The starting design is a nanobody that rests on its target, a universal stress protein, mainly through CDR1 and CDR3.

Target sequence: MKDILIAVDGSAKTISKGMRLSVAKTLSNVCPDSKILFCQITDKNIIELDIDLFFKYDHLLCGTKADIDLIYSIDDFDHKFLITDNSNIESSENLNVILY

Starting nanobody: QVQLQESGGGLVQPGGSLRLSCAASGFVRYANIKGWFRQAPGKEREFVAASSKSGGSTNYADSVKGRFTISTDNAKNTVYLQMNSLNSGDTAVYYCAASLRKYIPEDDEDEYGYWGQGTQVTVSS

In silico complex, binder last:
Amino acid sequence: MKDILIAVDGSAKTISKGMRLSVAKTLSNVCPDSKILFCQITDKNIIELDIDLFFKYDHLLCGTKADIDLIYSIDDFDHKFLITDNSNIESSENLNVILY
Amino acid sequence: QVQLQESGGGLVQPGGSLRLSCAASGFVRYANIKGWFRQAPGKEREFVAASSKSGGSTNYADSVKGRFTISTDNAKNTVYLQMNSLNSGDTAVYYCAASLRKYIPEDDEDEYGYWGQGTQVTVSS
Repeated sequence: MKDILIAVDGSAKTISKGMRLSVAKTLSNVCPDSKILFCQITDKNIIELDIDLFFKYDHLLCGTKADIDLIYSIDDFDHKFLITDNSNIESSENLNVILY
Repeated sequence: QVQLQESGGGLVQPGGSLRLSCAASGFVRYANIKGWFRQAPGKEREFVAASSKSGGSTNYADSVKGRFTISTDNAKNTVYLQMNSLNSGDTAVYYCAASLRKYIPEDDEDEYGYWGQGTQVTVSS
């Protein structure tokens, strides 16, 4: 069993079709018996999100710039994914960046 | 939703002891730094103590060193503040705070992204 963090960048606050498609694809690519925590990254904290509500409503809880150092600070997950439209953020061995 | 919940505050005589608890829930369970701040009436909120997730690194304000001890119970997602030898200067609302970041100036409240609602500690005869 793997612990998976899937994070979205909340800087725009609006959930776009591209963001939803990227999240859906990421979910389909992880191991079925994985433990998944779905969240939004902000400038100071990480906010847990309900996956069903994410696909139902058009807005994130917060529209502040994501600080990716928050993700790098958390070592509790086997795999970490960041779904973002910021092309300046690059994948690393500790973070899988998915551009939408 | 409340992700840090303090308890254990109350009224105590000078020289007495209290133990504060702070239970973490939600994503705060993954925080790397947990700490305590306090605010007396008419004063700015000030740093009290902080601990790393493992408990291997602790930091205290000079005014509480030797009297207060911060500790953690990761199985319960709880951080504690044991307060001994209390005096009237310790009267305040005590706040639990947490940061996801590993390396912060622990006495800088702006580095903490999660805060509890506070618990009152009153030291009076």

Numbering runs sequentially along each chain, not by an antibody scheme. In CDR1, F27 and Y30 lie against a largely hydrophobic patch of the target, while R29 pairs with target E48 and N32 hydrogen-bonds to the backbone of target S73. K53 in CDR2 pairs with target D76. CDR3 meets the target helix carrying L70 and S73, as well as the stretch from target D43 to I46.

All structures and binding effects here are predicted by computation, not measured in a laboratory. Each design edits the parent, meaning the best nanobody so far, and is compared with it.

## Design 1

What follows from L to S at position 100 together with R to K at position 101? In CDR3, L100 packs against target N45, I46, L70 and I74. R101 forms a salt bridge with target D67, touches L70 and hydrogen-bonds to the backbone of D43.

Predicted binding is far weaker, and no reliable pose emerges. Both side chains shrink, but neither edit can be blamed individually.

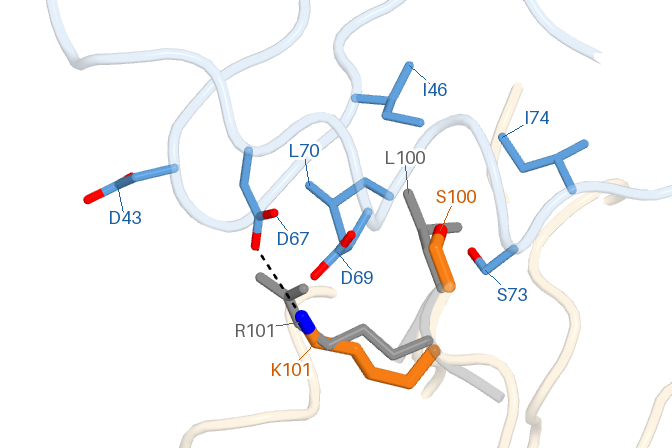
L to S at position 100 and R to K at position 101 near target I46, D67, L70 and I74, with old side chains gray, new ones orange and target residues blue. In every panel, a dashed line is a polar contact in that particular model; the text goes by what most predictions agree on, which may be fewer bonds.

## Design 2

How does R to N at position 101 fare alone? The arginine reaches target D43, D67 and L70.

The calculation strongly disfavors it and cannot place the nanobody with confidence. Short, neutral asparagine probably lacks both the reach and the charge to pair with D67.

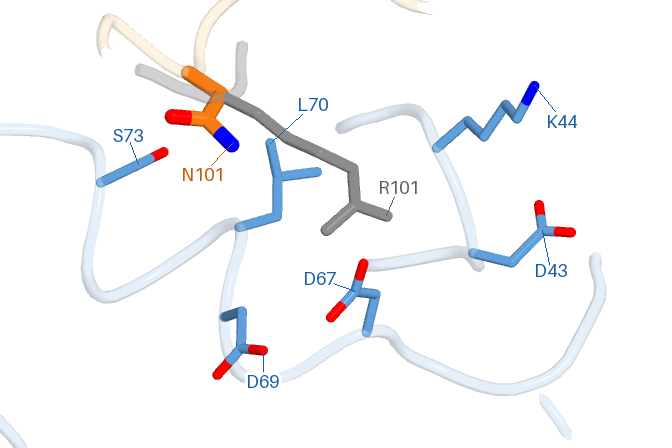
R to N at position 101, near target D43, D67 and L70.

## Design 3

What about F to M at position 27 with L to S at position 100? F27 packs against target L5, L37, I46, E48, I74 and F77, and its backbone bonds to E48. L100 shares target I46 and I74 with it.

The modelled interface deteriorates sharply, leaving no trustworthy pose. Flexible methionine may fill the patch less well than a flat ring, though the two edits are not separated here.

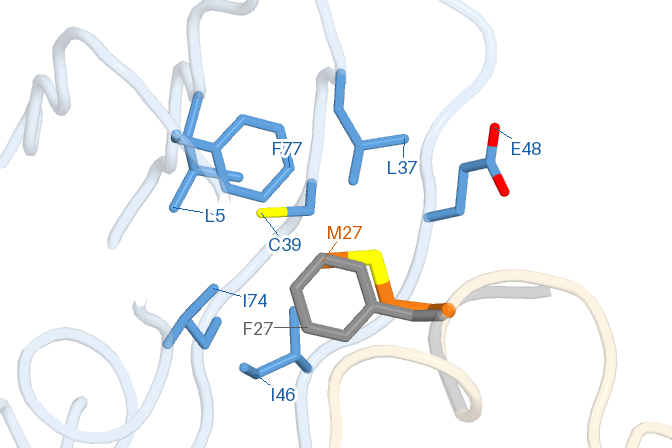
F to M at position 27, near target L5, L37, I46 and F77.

## Design 4

Does E to M at position 106 matter? This CDR3 glutamate has no lasting contact with the target.

Predicted binding is weaker. The methionine makes no steady contact either, while binder R29 loses its salt bridge to target E48. The contacts do not show how the effect travels that far.

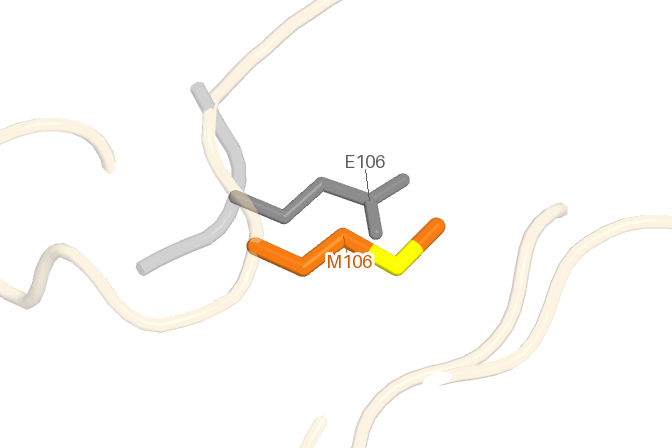
E to M at position 106, with no target residue close enough to draw.

## Design 5

What does Y to F at position 30 do? The tyrosine lies against target I74, D76 and F77.

The edit is disfavored by the calculation. Phenylalanine keeps those contacts and adds target L37, and binder F27 gains target C39, but the bridge from binder R29 to target E48 disappears. The tyrosine hydroxyl may suit the polar edge of the patch, near D76.

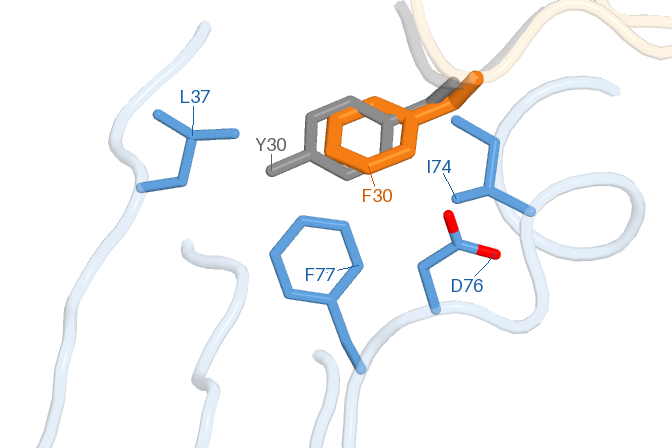
Y to F at position 30, near target L37, I74, D76 and F77.

## Design 6

How do N to H at position 32 and Y to F at position 114 fare together? N32 bonds to the backbone of target S73. Y114, in CDR3, rests on target N45 and bonds to the backbone of I46.

Predicted binding is much weaker, with no dependable pose. Histidine changes the geometry of one hydrogen-bonding group and phenylalanine removes another, so either could be responsible.

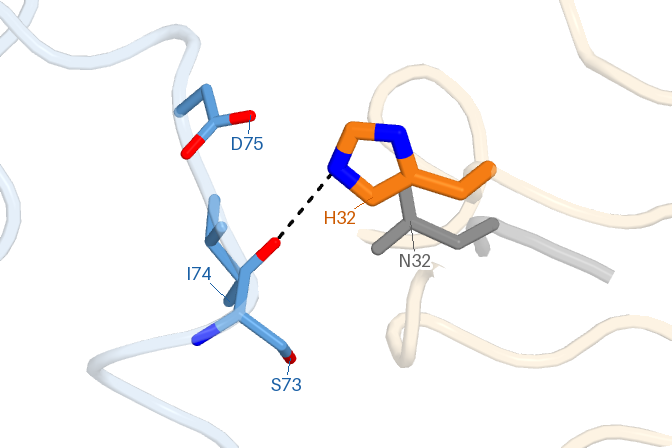
N to H at position 32, near target S73, I74 and D75.

## Design 7

What happens with R to Y at position 101? The arginine lies along target L70 and bonds to D67 and the D43 backbone.

The calculation heavily disfavors this design and finds no convincing placement. A ring could cover L70, but it offers D67 no positive charge, a likely cost shared with asparagine.

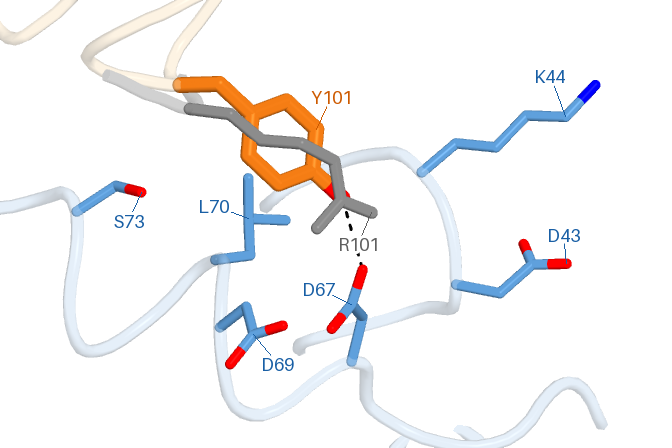
R to Y at position 101, near target D43, D67 and L70.

## Design 8

What comes of F to W at position 27 with G to E at position 113? F27 occupies the hydrophobic patch, and the backbone of G113 in CDR3 bonds to target N45.

The modelled interface deteriorates greatly, and the pose becomes uncertain. Both edits add bulk where the chains already meet, so crowding at either site is plausible.

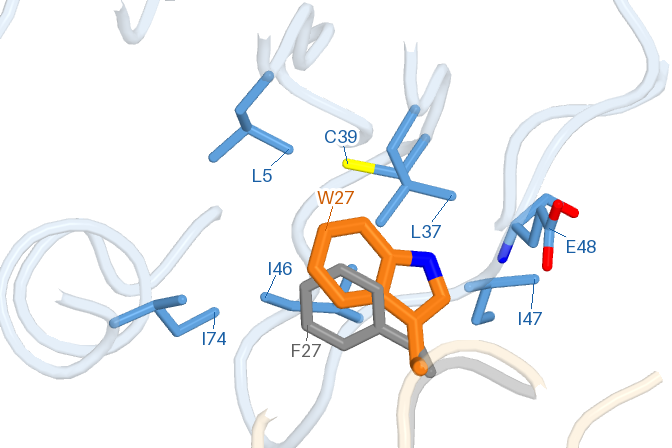
F to W at position 27, near target L5, L37, I46 and I74.

## Design 9

And F to Q at position 27 by itself? The ring sits among target L5, L37, I46, I74 and F77.

Predicted binding is weaker, and no firm pose is found. A polar amide is probably a poor partner for these oily side chains. With the parent unchanged, F27 stays.

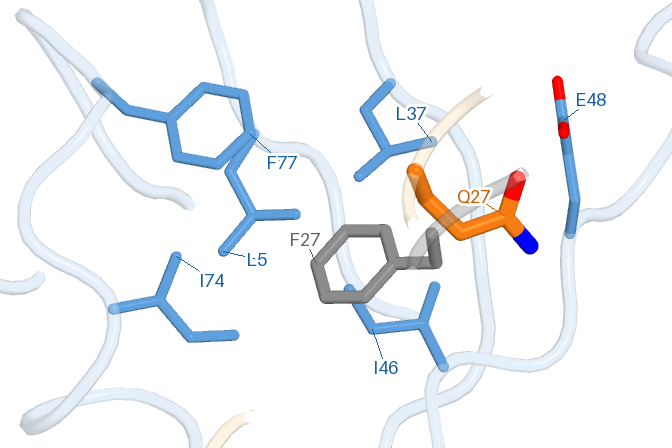
F to Q at position 27, near target L5, L37, I46 and F77.

## Design 10

What is the effect of V to A at position 28 with P to D at position 105? Neither the CDR1 valine nor the CDR3 proline steadily touches the target.

The modelled interface improves, and both edits carry forward into the new parent. Neither new residue makes steady contact. Binder F27 gains target C39 and binder D110 gains a salt bridge to target K44, while binder R29 loses E48. The loops may settle differently, but the credit cannot be divided.

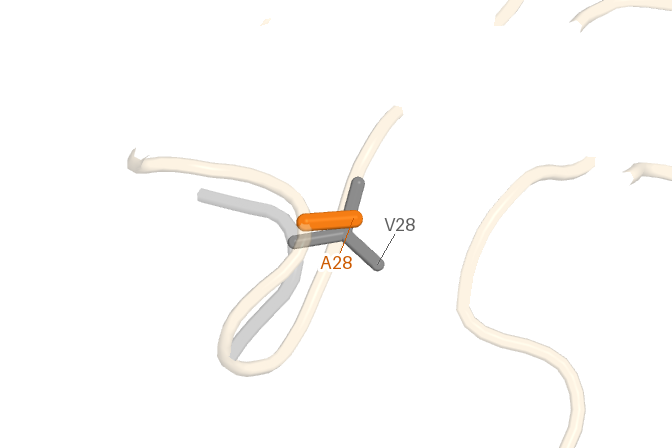
V to A at position 28, with no target residue close enough to draw.

## Design 11

How does this parent take L to F at position 100 with G to A at position 113? L100 now packs against target I46 and I74, and the G113 backbone bonds to target N45.

The pair is strongly disfavored by the calculation. F100 keeps only I74, and A113 merely grazes target K44 and N45, without the backbone bond. Binder F27 loses its packing on target E48, and binder D110 its bridge to K44. Added bulk at either position may push CDR3 out of place.

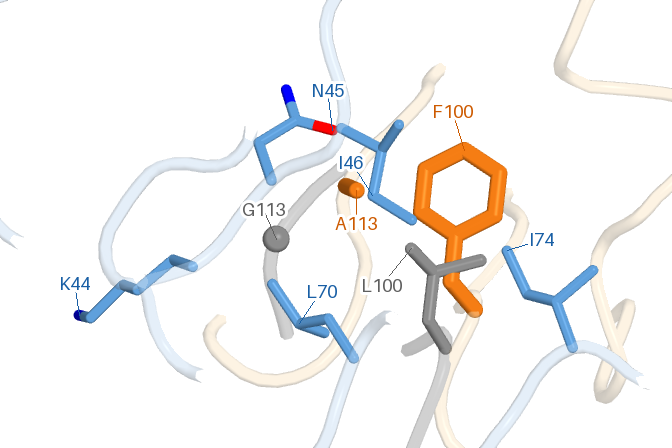
L to F at position 100 and G to A at position 113, near target K44, N45, I46 and I74.

## Design 12

What about N to E at position 32 with R to H at position 101? N32 bonds to the target S73 backbone, and R101 engages target D43, D67 and L70.

Predicted binding is weaker. E32 has no steady contact, and H101 keeps L70 but holds D67 by a hydrogen bond in place of the salt bridge. Binder K102 loses target S73 and D75, and binder Y30 loses F77, despite new contacts with target S73, I74 and D76 elsewhere. Both edits make the binder less positive, which probably suits this acidic surface poorly.

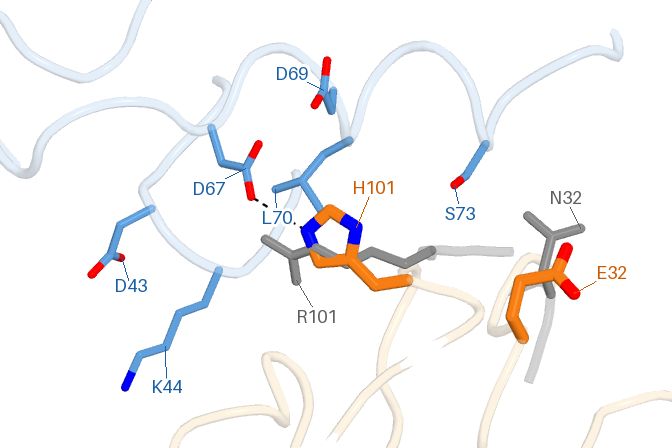
N to E at position 32 and R to H at position 101, with target D43, D67, L70 and S73.

## Design 13

What does L to S at position 100 do alone? The leucine rests on target I46 and I74.

The calculation favors it, and this design becomes the parent. Serine only brushes target I46, L70, S73 and I74. Binder F27 trades packing on target E48 for I74, Y30 gains target L37 and R29 recovers its bridge to E48, although R101 loses target D43. A small residue may let CDR1 settle closer. Designs 1 and 3 carried this edit with other partners on another parent, so context appears to matter.

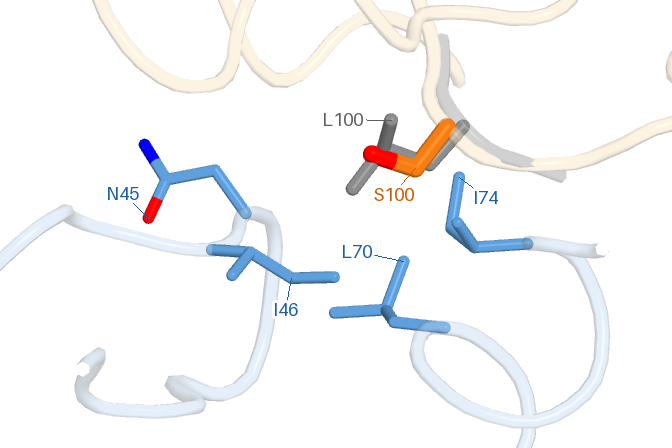
L to S at position 100, near target N45, I46, L70 and I74.

## Design 14

What follows from K to V at position 102 with G to A at position 113? K102, in CDR3, packs against target S73 and pairs with D75. The G113 backbone bonds to target N45.

The modelled interface deteriorates severely, with no credible pose. Valine cannot form the salt bridge and alanine may hinder the backbone's approach, but their shares are unknown.

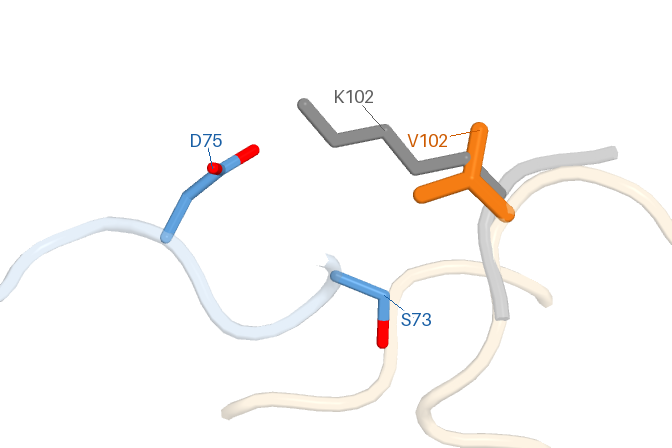
K to V at position 102, near target S73 and D75.

## Design 15

How does K to I at position 102 fare by itself? The lysine runs past target S73 to D75.

Predicted binding is far weaker, and the nanobody has no settled placement. This time the loss traces to position 102, where a branched hydrocarbon presumably leaves D75 without its charged partner.

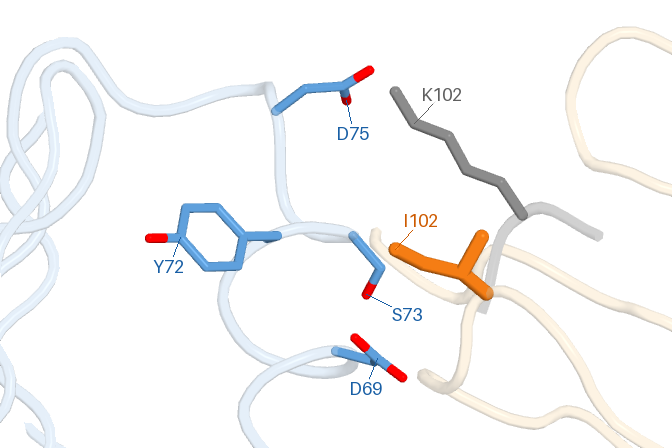
K to I at position 102, near target S73 and D75.

## Design 16

What results from S to N at position 52 with R to K at position 101? S52, in CDR2, has no steady target contact. R101 now holds just target D67 and L70.

The modelled interface improves, and both edits join the parent. N52 makes no steady contact, while K101 keeps the salt bridge and the packing. Lysine preserves the long, positive side chain, which plausibly explains why it is tolerated here, unlike in the setting of design 1. The contacts do not explain the gain or assign it to either edit.

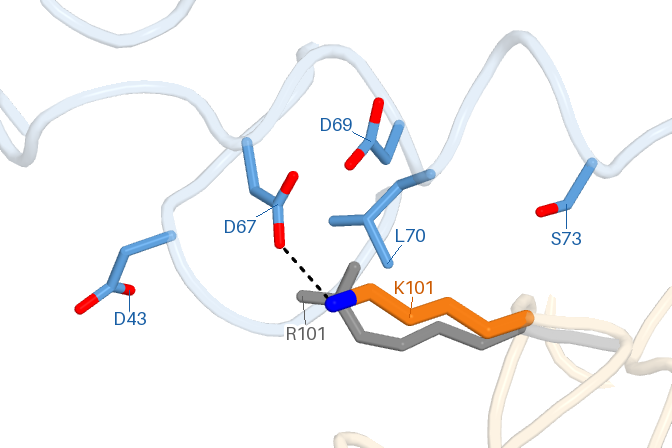
R to K at position 101, near target D67 and L70.

## Design 17

What about Y to I at position 30 with S to H at position 100? Y30 covers target L37, I74, D76 and F77, and S100 touches target L70.

The calculation disfavors the pair by a wide margin and yields no reliable pose. Losing the ring at 30 may thin the packing, or adding one at 100 may crowd it.

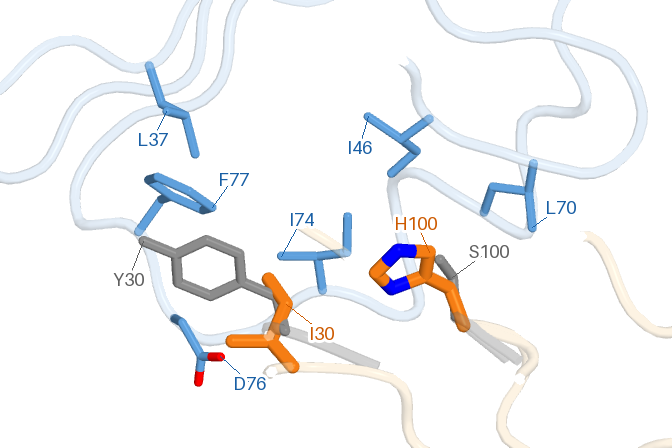
Y to I at position 30 and S to H at position 100, near target L37, L70, I74 and F77.

## Design 18

How do Y to F at position 30 and G to K at position 113 fare? Y30 lies on the patch beside target D76, and the G113 backbone bonds to target N45.

Predicted binding is much weaker, with the pose unresolved. F30 was already disfavored on an earlier parent, and lysine may crowd the contact with N45, so both could contribute.

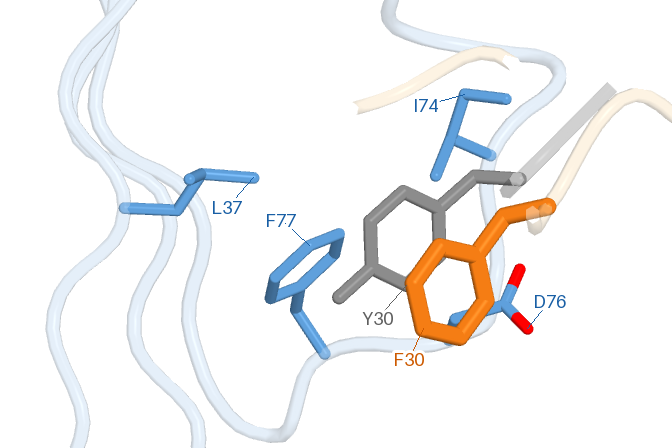
Y to F at position 30, laid onto the parent's pose near target L37, I74, D76 and F77.

## What the target wants

Design 16 is the best overall, with a confidently modelled interface and far stronger predicted binding than the start. It carries V to A at position 28, S to N at position 52, L to S at position 100, R to K at position 101 and P to D at position 105.

Final nanobody: QVQLQESGGGLVQPGGSLRLSCAASGFARYANIKGWFRQAPGKEREFVAASNKSGGSTNYADSVKGRFTISTDNAKNTVYLQMNSLNSGDTAVYYCAASSKKYIDEDDEDEYGYWGQGTQVTVSS

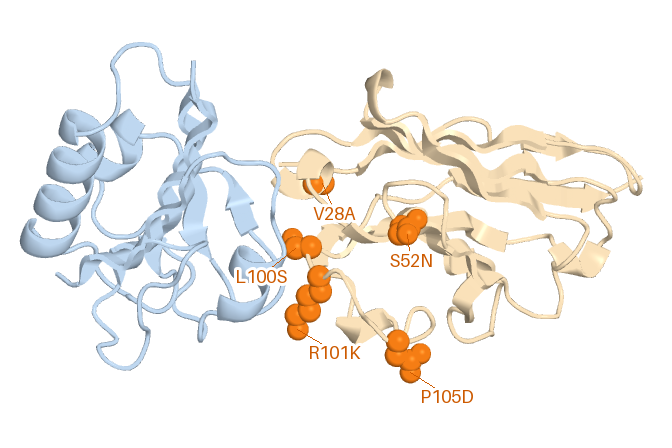
The final complex, with the target pale blue, the binder pale orange and side chains that differ from the start as orange spheres.

The predictions favor F at binder position 27 and Y at 30 over the hydrophobic patch of target L5, L37, I46, I74 and F77. Nearby, position 100 does better with small serine than with leucine, at least once A28 and D105 are present.

Around that patch, they favor long, positive side chains facing acids: K or R at 101 for target D67, and K at 102 for target D75. Binder R29 and K53 likewise pair with target E48 and D76, though neither was varied. Hydrogen bonds from binder N32, D110, G113 and Y114 to target S73, K44, N45 and I46, respectively, complete the interface.

The calculations argue against a polar residue at 27, removing the hydroxyl at 30, and neutral residues at 101 or 102. Rings at 100 and replacements of N32, G113 or Y114 also look unfavorable, although each was tried only alongside another edit.